The target is the ImmA/IrrE family metallo-endopeptidase from Mogibacterium.

Target sequence: MTRYEKLLAEYEDRVSVYERPSLIDGFIIDDCILINTHLTESEKLCILAEELGHYETSVGDLTFLDSIPKLKQEYRARKWGIEKICPYSTIQTAISNGCSNVYELSEELDLSVNFLNEALRYYNFI

Starting nanobody, numbered sequentially along the chain: QVQLVESGGGLVQAGGSLRLSCAASGRTSGNYAFAWFRQAPGKEREFVAAVYDPRNIKYADSVKGRFTISRDNAKNTVFLQMNSLKPEDTAVYYCAAVGFDLVLTGAGLYPYWGQGTQVTVSS

Co-folded model of the target and the binder:
């Protein structure tokens, strides 16, 4: 199973995920996630993690969510997605095993270069 | 395998200067970035400065304008010139290296470390 398929399976009882041709990479409404079917597997994994981040960071107190700006809500969701599919230790291990640039990390971890650059900035590595 | 040996630490009065050296040996060809970290008593190890090449240098905000990192590839030596020293700069300074082509500020990403050199700044 790919990393994308494993993440889909983890959430199969909680969200519905649909793959369709789309002008945007993905979005979530309630517990329904749409992912652009034309993305690569690694791109789909990254988008799914972000949309699950919205799902996971929007549960609970609706009064709290209404009290914070939209950009901060997006940051919380992105933070969740990064920690879910690209933990700090995953990057440590890949570099320790010989990855010497972001492109080698991308191949080793099966994550897009854009996502990896975001993760490196998030962990304050760059 | 990379070995790192720091030197140049010592006691200096506030406002003074020190220059730290880090001699690198072993498998150091190619894509190595070098960094200085420091650790004061009772504190976490913190990033000071890192260099990969002249266009890839980073400093912690607390040392910008006072410290300069440089690298002499012919001698496999990294330097940290520390000017306008303050008592808050008192720490053990560690040289670190990683086989990666970007400067990295996370200590946990560096597999190679020196033994450290003490810098003490008296008031």
């Amino acid at each position: 199973m790919t990393r994308y398929e494993k993440l889909l399976a983890e959430y199969e009882d909680r969200v519905s995920v649909y793959e369709r041709p789309s002008l945007i990479d993905g979005f979530i409404i309630d517990d329904c996630i749409l992912i652009n079917t034309h993305l690569t597997e690694s791109e789909k994994l990254c988008i799914l993690a972000e949309e699950l981040g919205h799902y996971e960071t929007s549960v609970g107190d609706l009064t709290f969510l209404d009290s914070i700006p939209k950009l901060k809500q997006e940051y919380r969701a992105r933070k969740w997605g990064i920690e879910k599919i690209c933990p700090y230790s995953t990057i440590q291990t890949a570099i320790s095993n010989g990855c010497s640039n972001v492109y080698e990390l991308s191949e080793e971890l099966d994550l897009s270069v854009n996502f990896l650059n975001e993760a490196l900035r998030y962990y304050n590595f760059i | 395998q990379v070995q790192l040996v720091e030197s140049g630490g010592g006691l200096v009065q506030a406002g003074g200067s020190l220059r730290l050296s880090c001699a690198a040996s072993g498998r150091t060809s190619g894509n190595y970035a070098f960094a200085w970290f420091r650790q004061a008593p009772g504190k976490e190890r913190e990033f000071v400065a890192a260099v990969y090449d002249p266009r890839n240098i980073k400093y912690a905000d607390s040392v910008k304008g006072r410290f300069t990192i440089s690298r002499d590839n012919a001698k496999n030596t990294v330097f940290l010139q520390m000017n306008s020293l303050k008592p808050e700069d008192t720490a053990v300074y560690y040289c670190a290296a990683v086989g990666f082509d970007l400067v990295l500020t996370g200590a946990g990403l560096y597999p190679y470390w020196g033994q450290g050199t003490q810098v003490t700044v008296s008031s």

All structures and binding effects described here are predicted by computation, not measured in a laboratory.

## Trial 1: L102→N + T105→V

Introduce L102→N + T105→V into the binder's CDR3 loop and what you get is essentially no shift in predicted binding. Position 102 only grazes target I126, before and after. Valine gives up threonine's hydrogen bond to the backbone of target N124 but keeps the main-chain bond with F125, while binder F100 loses contact with target C99. The threonine hydroxyl appears dispensable. The starting design remains the parent sequence, the best so far and the basis for the next trial.

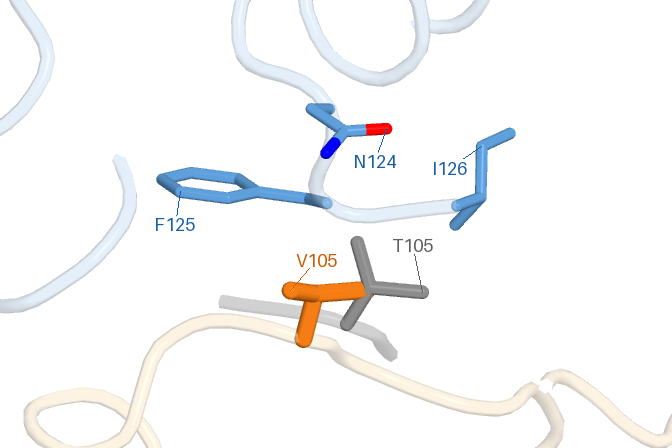
T105→V beside target N124, F125 and I126, with the old side chain gray, the new one orange and target residues blue. Only one of the repeated predictions is pictured each time, with dashes for its possible hydrogen bonds; only those that persist from model to model count as bonds in the text.

## Trial 2: F100→V + D101→Q

The F100→V + D101→Q variant, modelled with the target, is seemingly a far weaker binder and is dropped. In the parent sequence, F100 lies against target I95, C99, S100, N101 and L105, while binder D101 touches target N101 and shares a backbone hydrogen bond with S100. The variant cannot be placed reliably. Valine may be too small for this largely nonpolar patch, though the glutamine could also contribute.

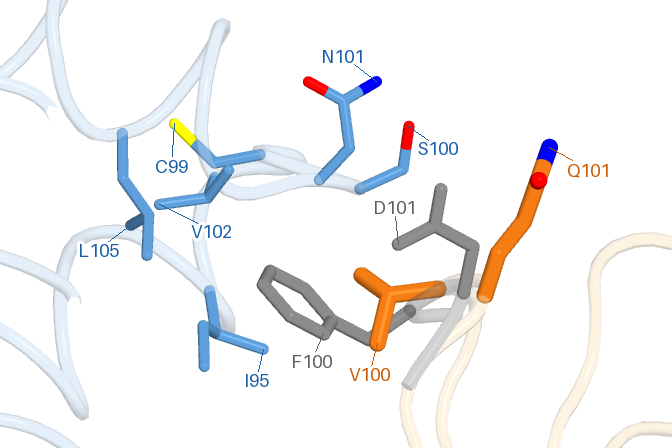
F100→V + D101→Q laid onto the parent sequence's pose, near target I95, S100, N101 and L105.

## Trial 3: V103→W + T105→Y

A change is made to the binder: V103→W + T105→Y. The predicted outcome is a decline in binding, so the parent sequence stands. Binder V103 brushes target F125 and I126, and T105 hydrogen-bonds to the same C-terminal stretch. Two bulky rings may crowd it, but the variant has no dependable pose to show this.

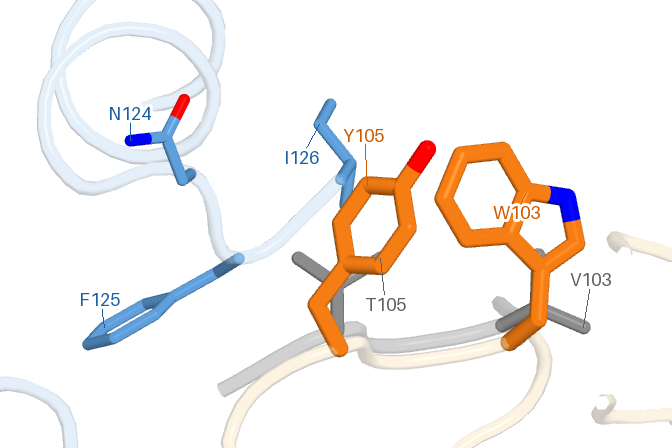
V103→W + T105→Y beside target N124, F125 and I126.

## Trial 4: F100→M + L109→F

The computed binding call for F100→M + L109→F is a loss, and neither substitution is kept. Both alter packing residues, since binder L109 rests on target I91, Q92 and F125. With the new arrangement uncertain, either the missing ring at 100 or the added bulk at 109 could be responsible.

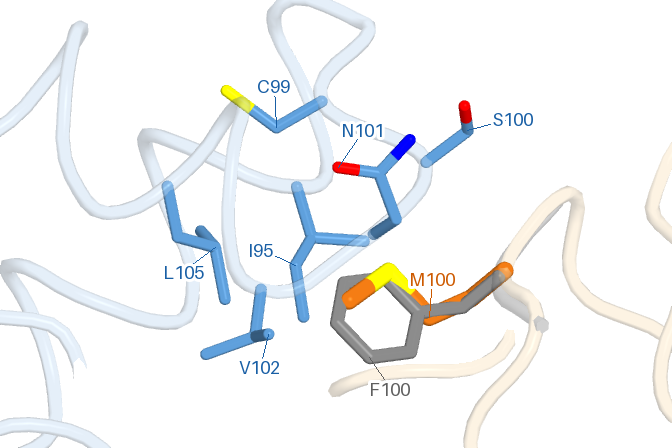
F100→M among target I95, C99, S100, N101 and L105.

## Trial 5: T105→K + G106→A

In the event of T105→K + G106→A, affinity is predicted to increase. Lysine forfeits the hydrogen bond to target N124, but keeps the backbone bond with F125 and leans on I126. Alanine settles against target F125, which glycine hardly reaches, while binder L104 eases away from it. Added nonpolar contact from the lysine chain and alanine methyl plausibly explains the gain. The variant becomes the parent sequence.

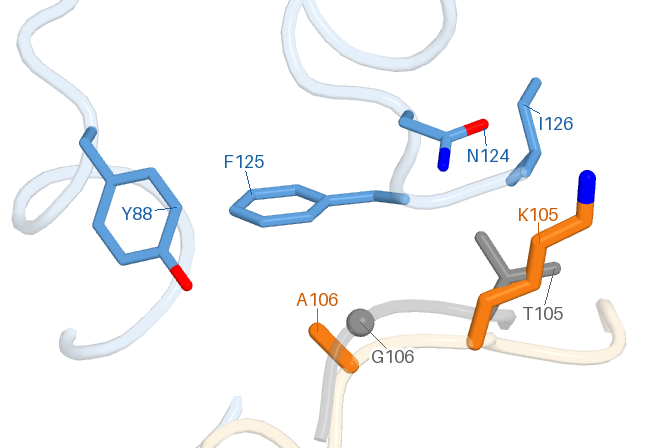
T105→K + G106→A with target Y88, N124, F125 and I126.

## Trial 6: G99→D + L104→I

If G99→D + L104→I were made, binding would be expected to suffer severely. The variant finds no convincing pose and is discarded. The old contacts do not explain so large a loss: binder G99 only skims target C99 and S100, and binder L104 lightly meets target I95, F125 and I126. An effect on loop shape is possible.

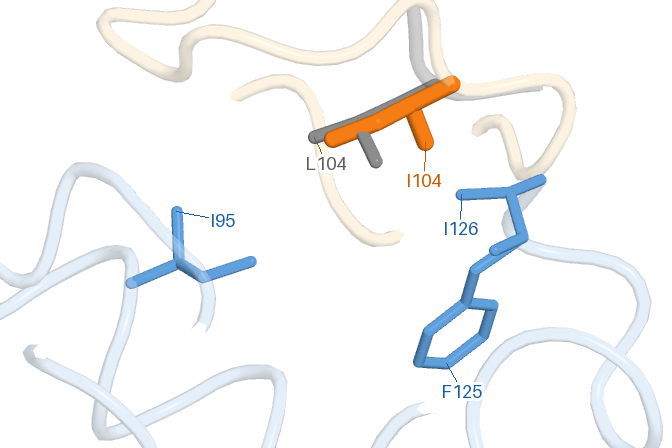
L104→I near target I95, F125 and I126.

## Trial 7: A106→M + G108→H

Introduce A106→M + G108→H and predicted binding declines, leaving the parent sequence in place. Histidine trades glycine's backbone hydrogen bond to target Q92 for a bond to Y88 and packing against both. Methionine loses alanine's hold on target F125 and merely brushes Y88, Y123 and N124, while binder K105 lets go of target I126. The new contacts apparently do not repay those lost.

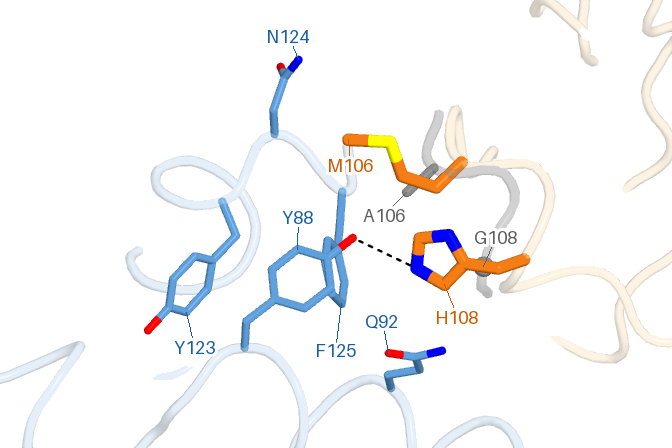
A106→M + G108→H with target Y88, Q92, Y123, N124 and F125.

## Trial 8: F100→M + L104→A

Modelled in complex with the target, the F100→M + L104→A variant seems a much weaker binder and is set aside. It has no reliable placement. Both original side chains lie near target I95, so removing the ring and shortening the leucine may strip hydrophobic cover from that region.

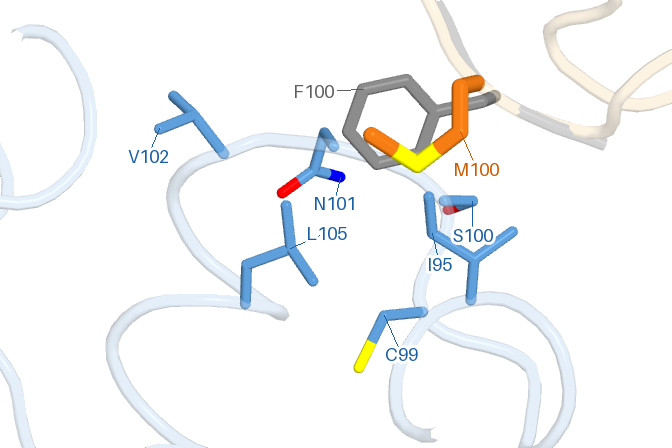
F100→M facing target I95, C99, S100, N101 and L105.

## Trial 9: F100→V + L109→S

The binder receives F100→V + L109→S. The computed outcome is a steep decline in binding, and the parent sequence is retained. Valine has less reach toward target I95 and L105, and small, polar serine is unlikely to replace leucine's packing against target Q92 and F125. Both explanations are inferences, as no trustworthy complex emerges.

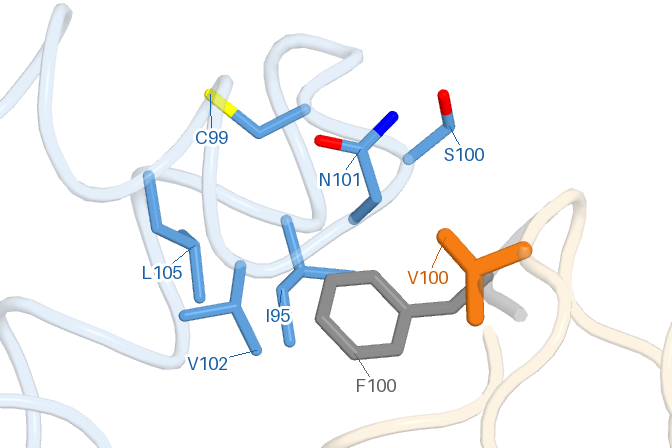
F100→V laid onto the parent sequence's pose, near target I95, C99 and L105.

## Trial 10: G99→L + L104→T

The binding call for G99→L + L104→T is a large predicted loss, and the pair is rejected. Neither the faint old contacts nor the unresolved new pose accounts for it. As in trial 6, a flexible glycine disappears and position 104 becomes β-branched, either of which could disturb CDR3.

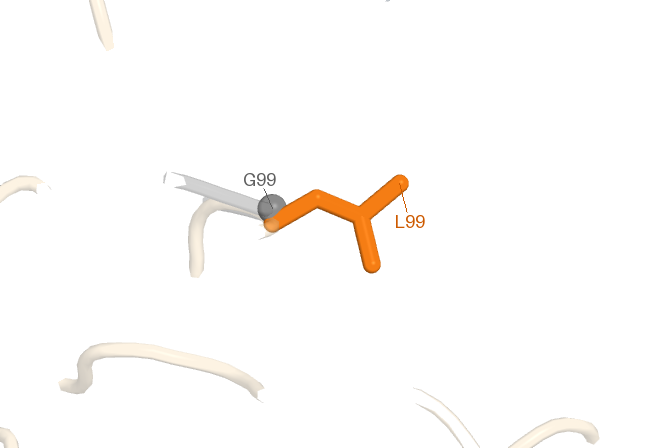
G99→L laid onto the parent sequence's pose, with no target residue close enough to draw.

## Trial 11: F100→T + L104→Y

With F100→T + L104→Y, affinity is expected to fall sharply, so the parent sequence stays. Threonine offers little to the target patch around I95 and L105, and tyrosine may not fit the space that leucine occupies. The variant's position is too uncertain to separate these effects.

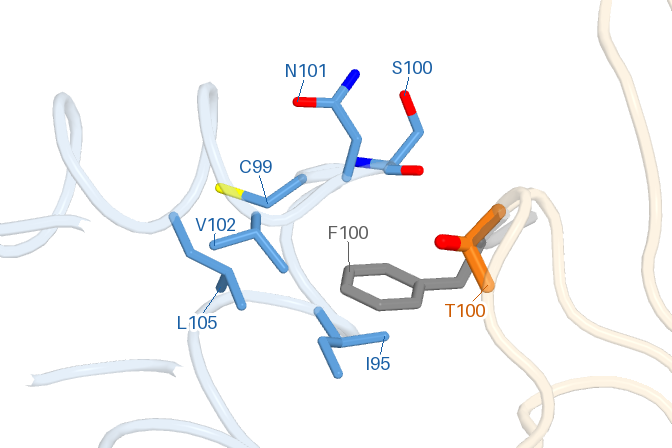
F100→T laid onto the parent sequence's pose, beside target I95, C99 and L105.

## Trial 12: G99→R + F100→W

If G99→R + F100→W were made, predicted binding would be compromised. Yet arginine rests against target S100, tryptophan keeps phenylalanine's partners and adds target V102, and binder L109 gains target I95. These contacts leave the decline unexplained and show that touching more of the target need not mean a better fit. Neither substitution is carried forward.

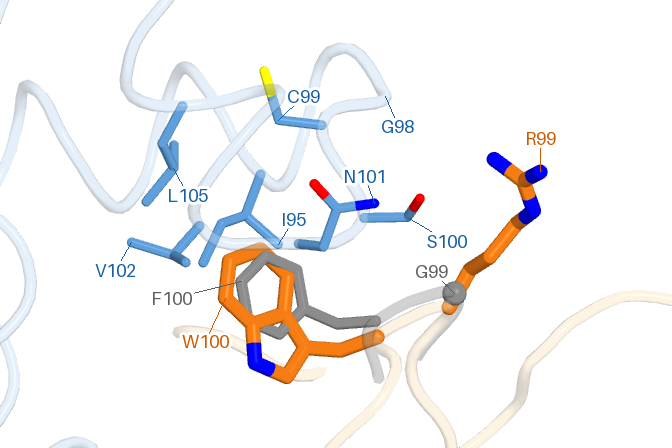
G99→R + F100→W with target I95, C99, S100, V102 and L105.

## Trial 13: L104→I + L109→N

Introduce L104→I + L109→N and what you get is a large drop in computed binding, so the parent sequence holds. No credible pose results. Asparagine puts a polar amide where leucine meets target Q92 and F125, which may be costly to bury. However, L104→I also features in the heavy loss of trial 6 and may share the blame.

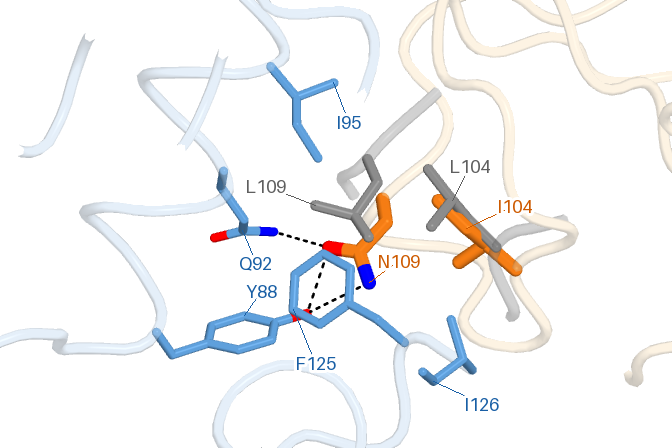
L104→I + L109→N near target Q92, I95, F125 and I126.

## Trial 14: G99→K + K105→I

The G99→K + K105→I variant, modelled with the target, is seemingly a stronger binder and becomes the parent sequence. Isoleucine preserves the backbone bond with target F125 and the contact with I126, and adds packing against N124. Binder K99, like glycine, only grazes target C99 and S100. The contacts point to position 105, although no variant isolates it. Glycine is evidently not essential at 99, which shifts suspicion in trials 6 and 10 toward the loss of L104.

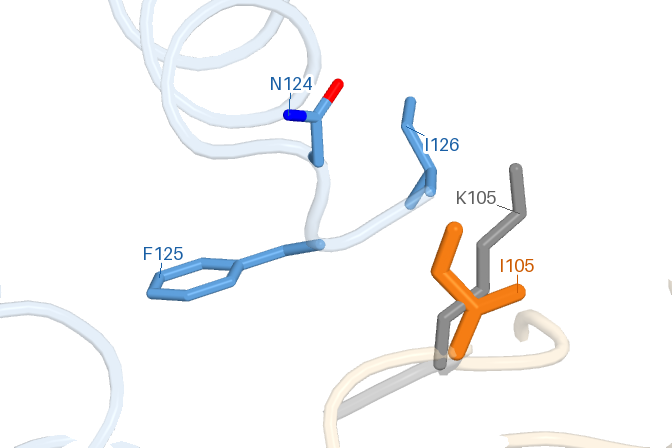
K105→I against target N124, F125 and I126.

## Trial 15: A33→L + G108→P

A change is made in CDR1 and CDR3: A33→L + G108→P. The predicted outcome is improved binding, and both substitutions enter the parent sequence. The contacts offer no explanation, as position 33 has no consistent target partner before or after, and position 108 keeps its backbone hydrogen bond to target Q92. Proline may stiffen the loop in its bound shape, or leucine may support it from within the nanobody.

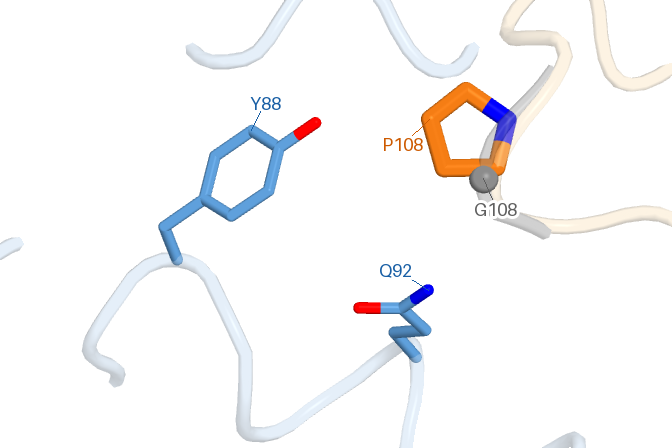
G108→P beside target Y88 and Q92.

## Trial 16: L102→E + I105→F

The computed binding call for L102→E + I105→F is a heavy loss, and the variant is dropped. The binder adopts a different pose. Position 105 leaves target N124, F125 and I126 for a glancing contact with R20, and glutamate loses leucine's light touch on target V102 and I126. A ring at 105 may be too bulky, consistent with trial 3, or a charge at 102 may suit its nonpolar surroundings poorly.

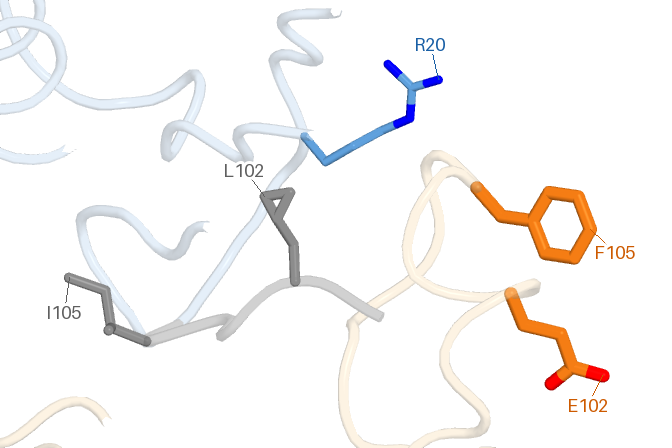
L102→E + I105→F near target R20, with the old binder laid onto the new pose.

## The resulting design

The best design comes from trial 15 and carries A33→L + G99→K + T105→I + G106→A + G108→P relative to the start. Its predicted binding is far better than the starting design's, with moderate confidence in the modelled interface.

Final sequence: QVQLVESGGGLVQAGGSLRLSCAASGRTSGNYLFAWFRQAPGKEREFVAAVYDPRNIKYADSVKGRFTISRDNAKNTVFLQMNSLKPEDTAVYYCAAVKFDLVLIAAPLYPYWGQGTQVTVSS

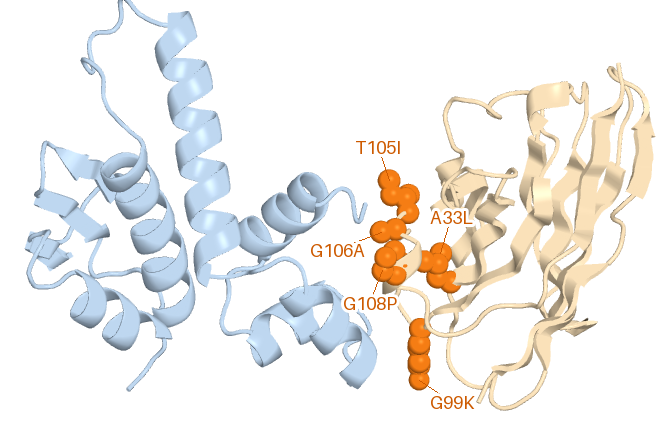
The final complex, with the target pale blue, the binder pale orange and side chains that differ from the start as orange spheres.

## What the target wants

The predictions favor a CDR3 that combines nonpolar packing with backbone hydrogen bonds. Binder F100 covers the target surface around I95 and L105, while D101 pairs with the backbone of target S100. At the target's C-terminus, the preferred arrangement is a nonaromatic, hydrophobic side chain at binder position 105, its backbone bonded to target F125, with a small alanine at 106. Binder P108 bonds through its backbone to target Q92, and binder L109 spans target Q92 and F125. Leucine is also favored at binder position 104, despite its light contact.

The predictions disfavor replacing binder F100, L104 or L109, placing aromatic rings at 105, or putting bulky side chains at both 106 and 108. Because every substitution is tested in a pair, these preferences are inferences, firmest at F100 and L104, where many different replacements all accompany weaker predicted binding.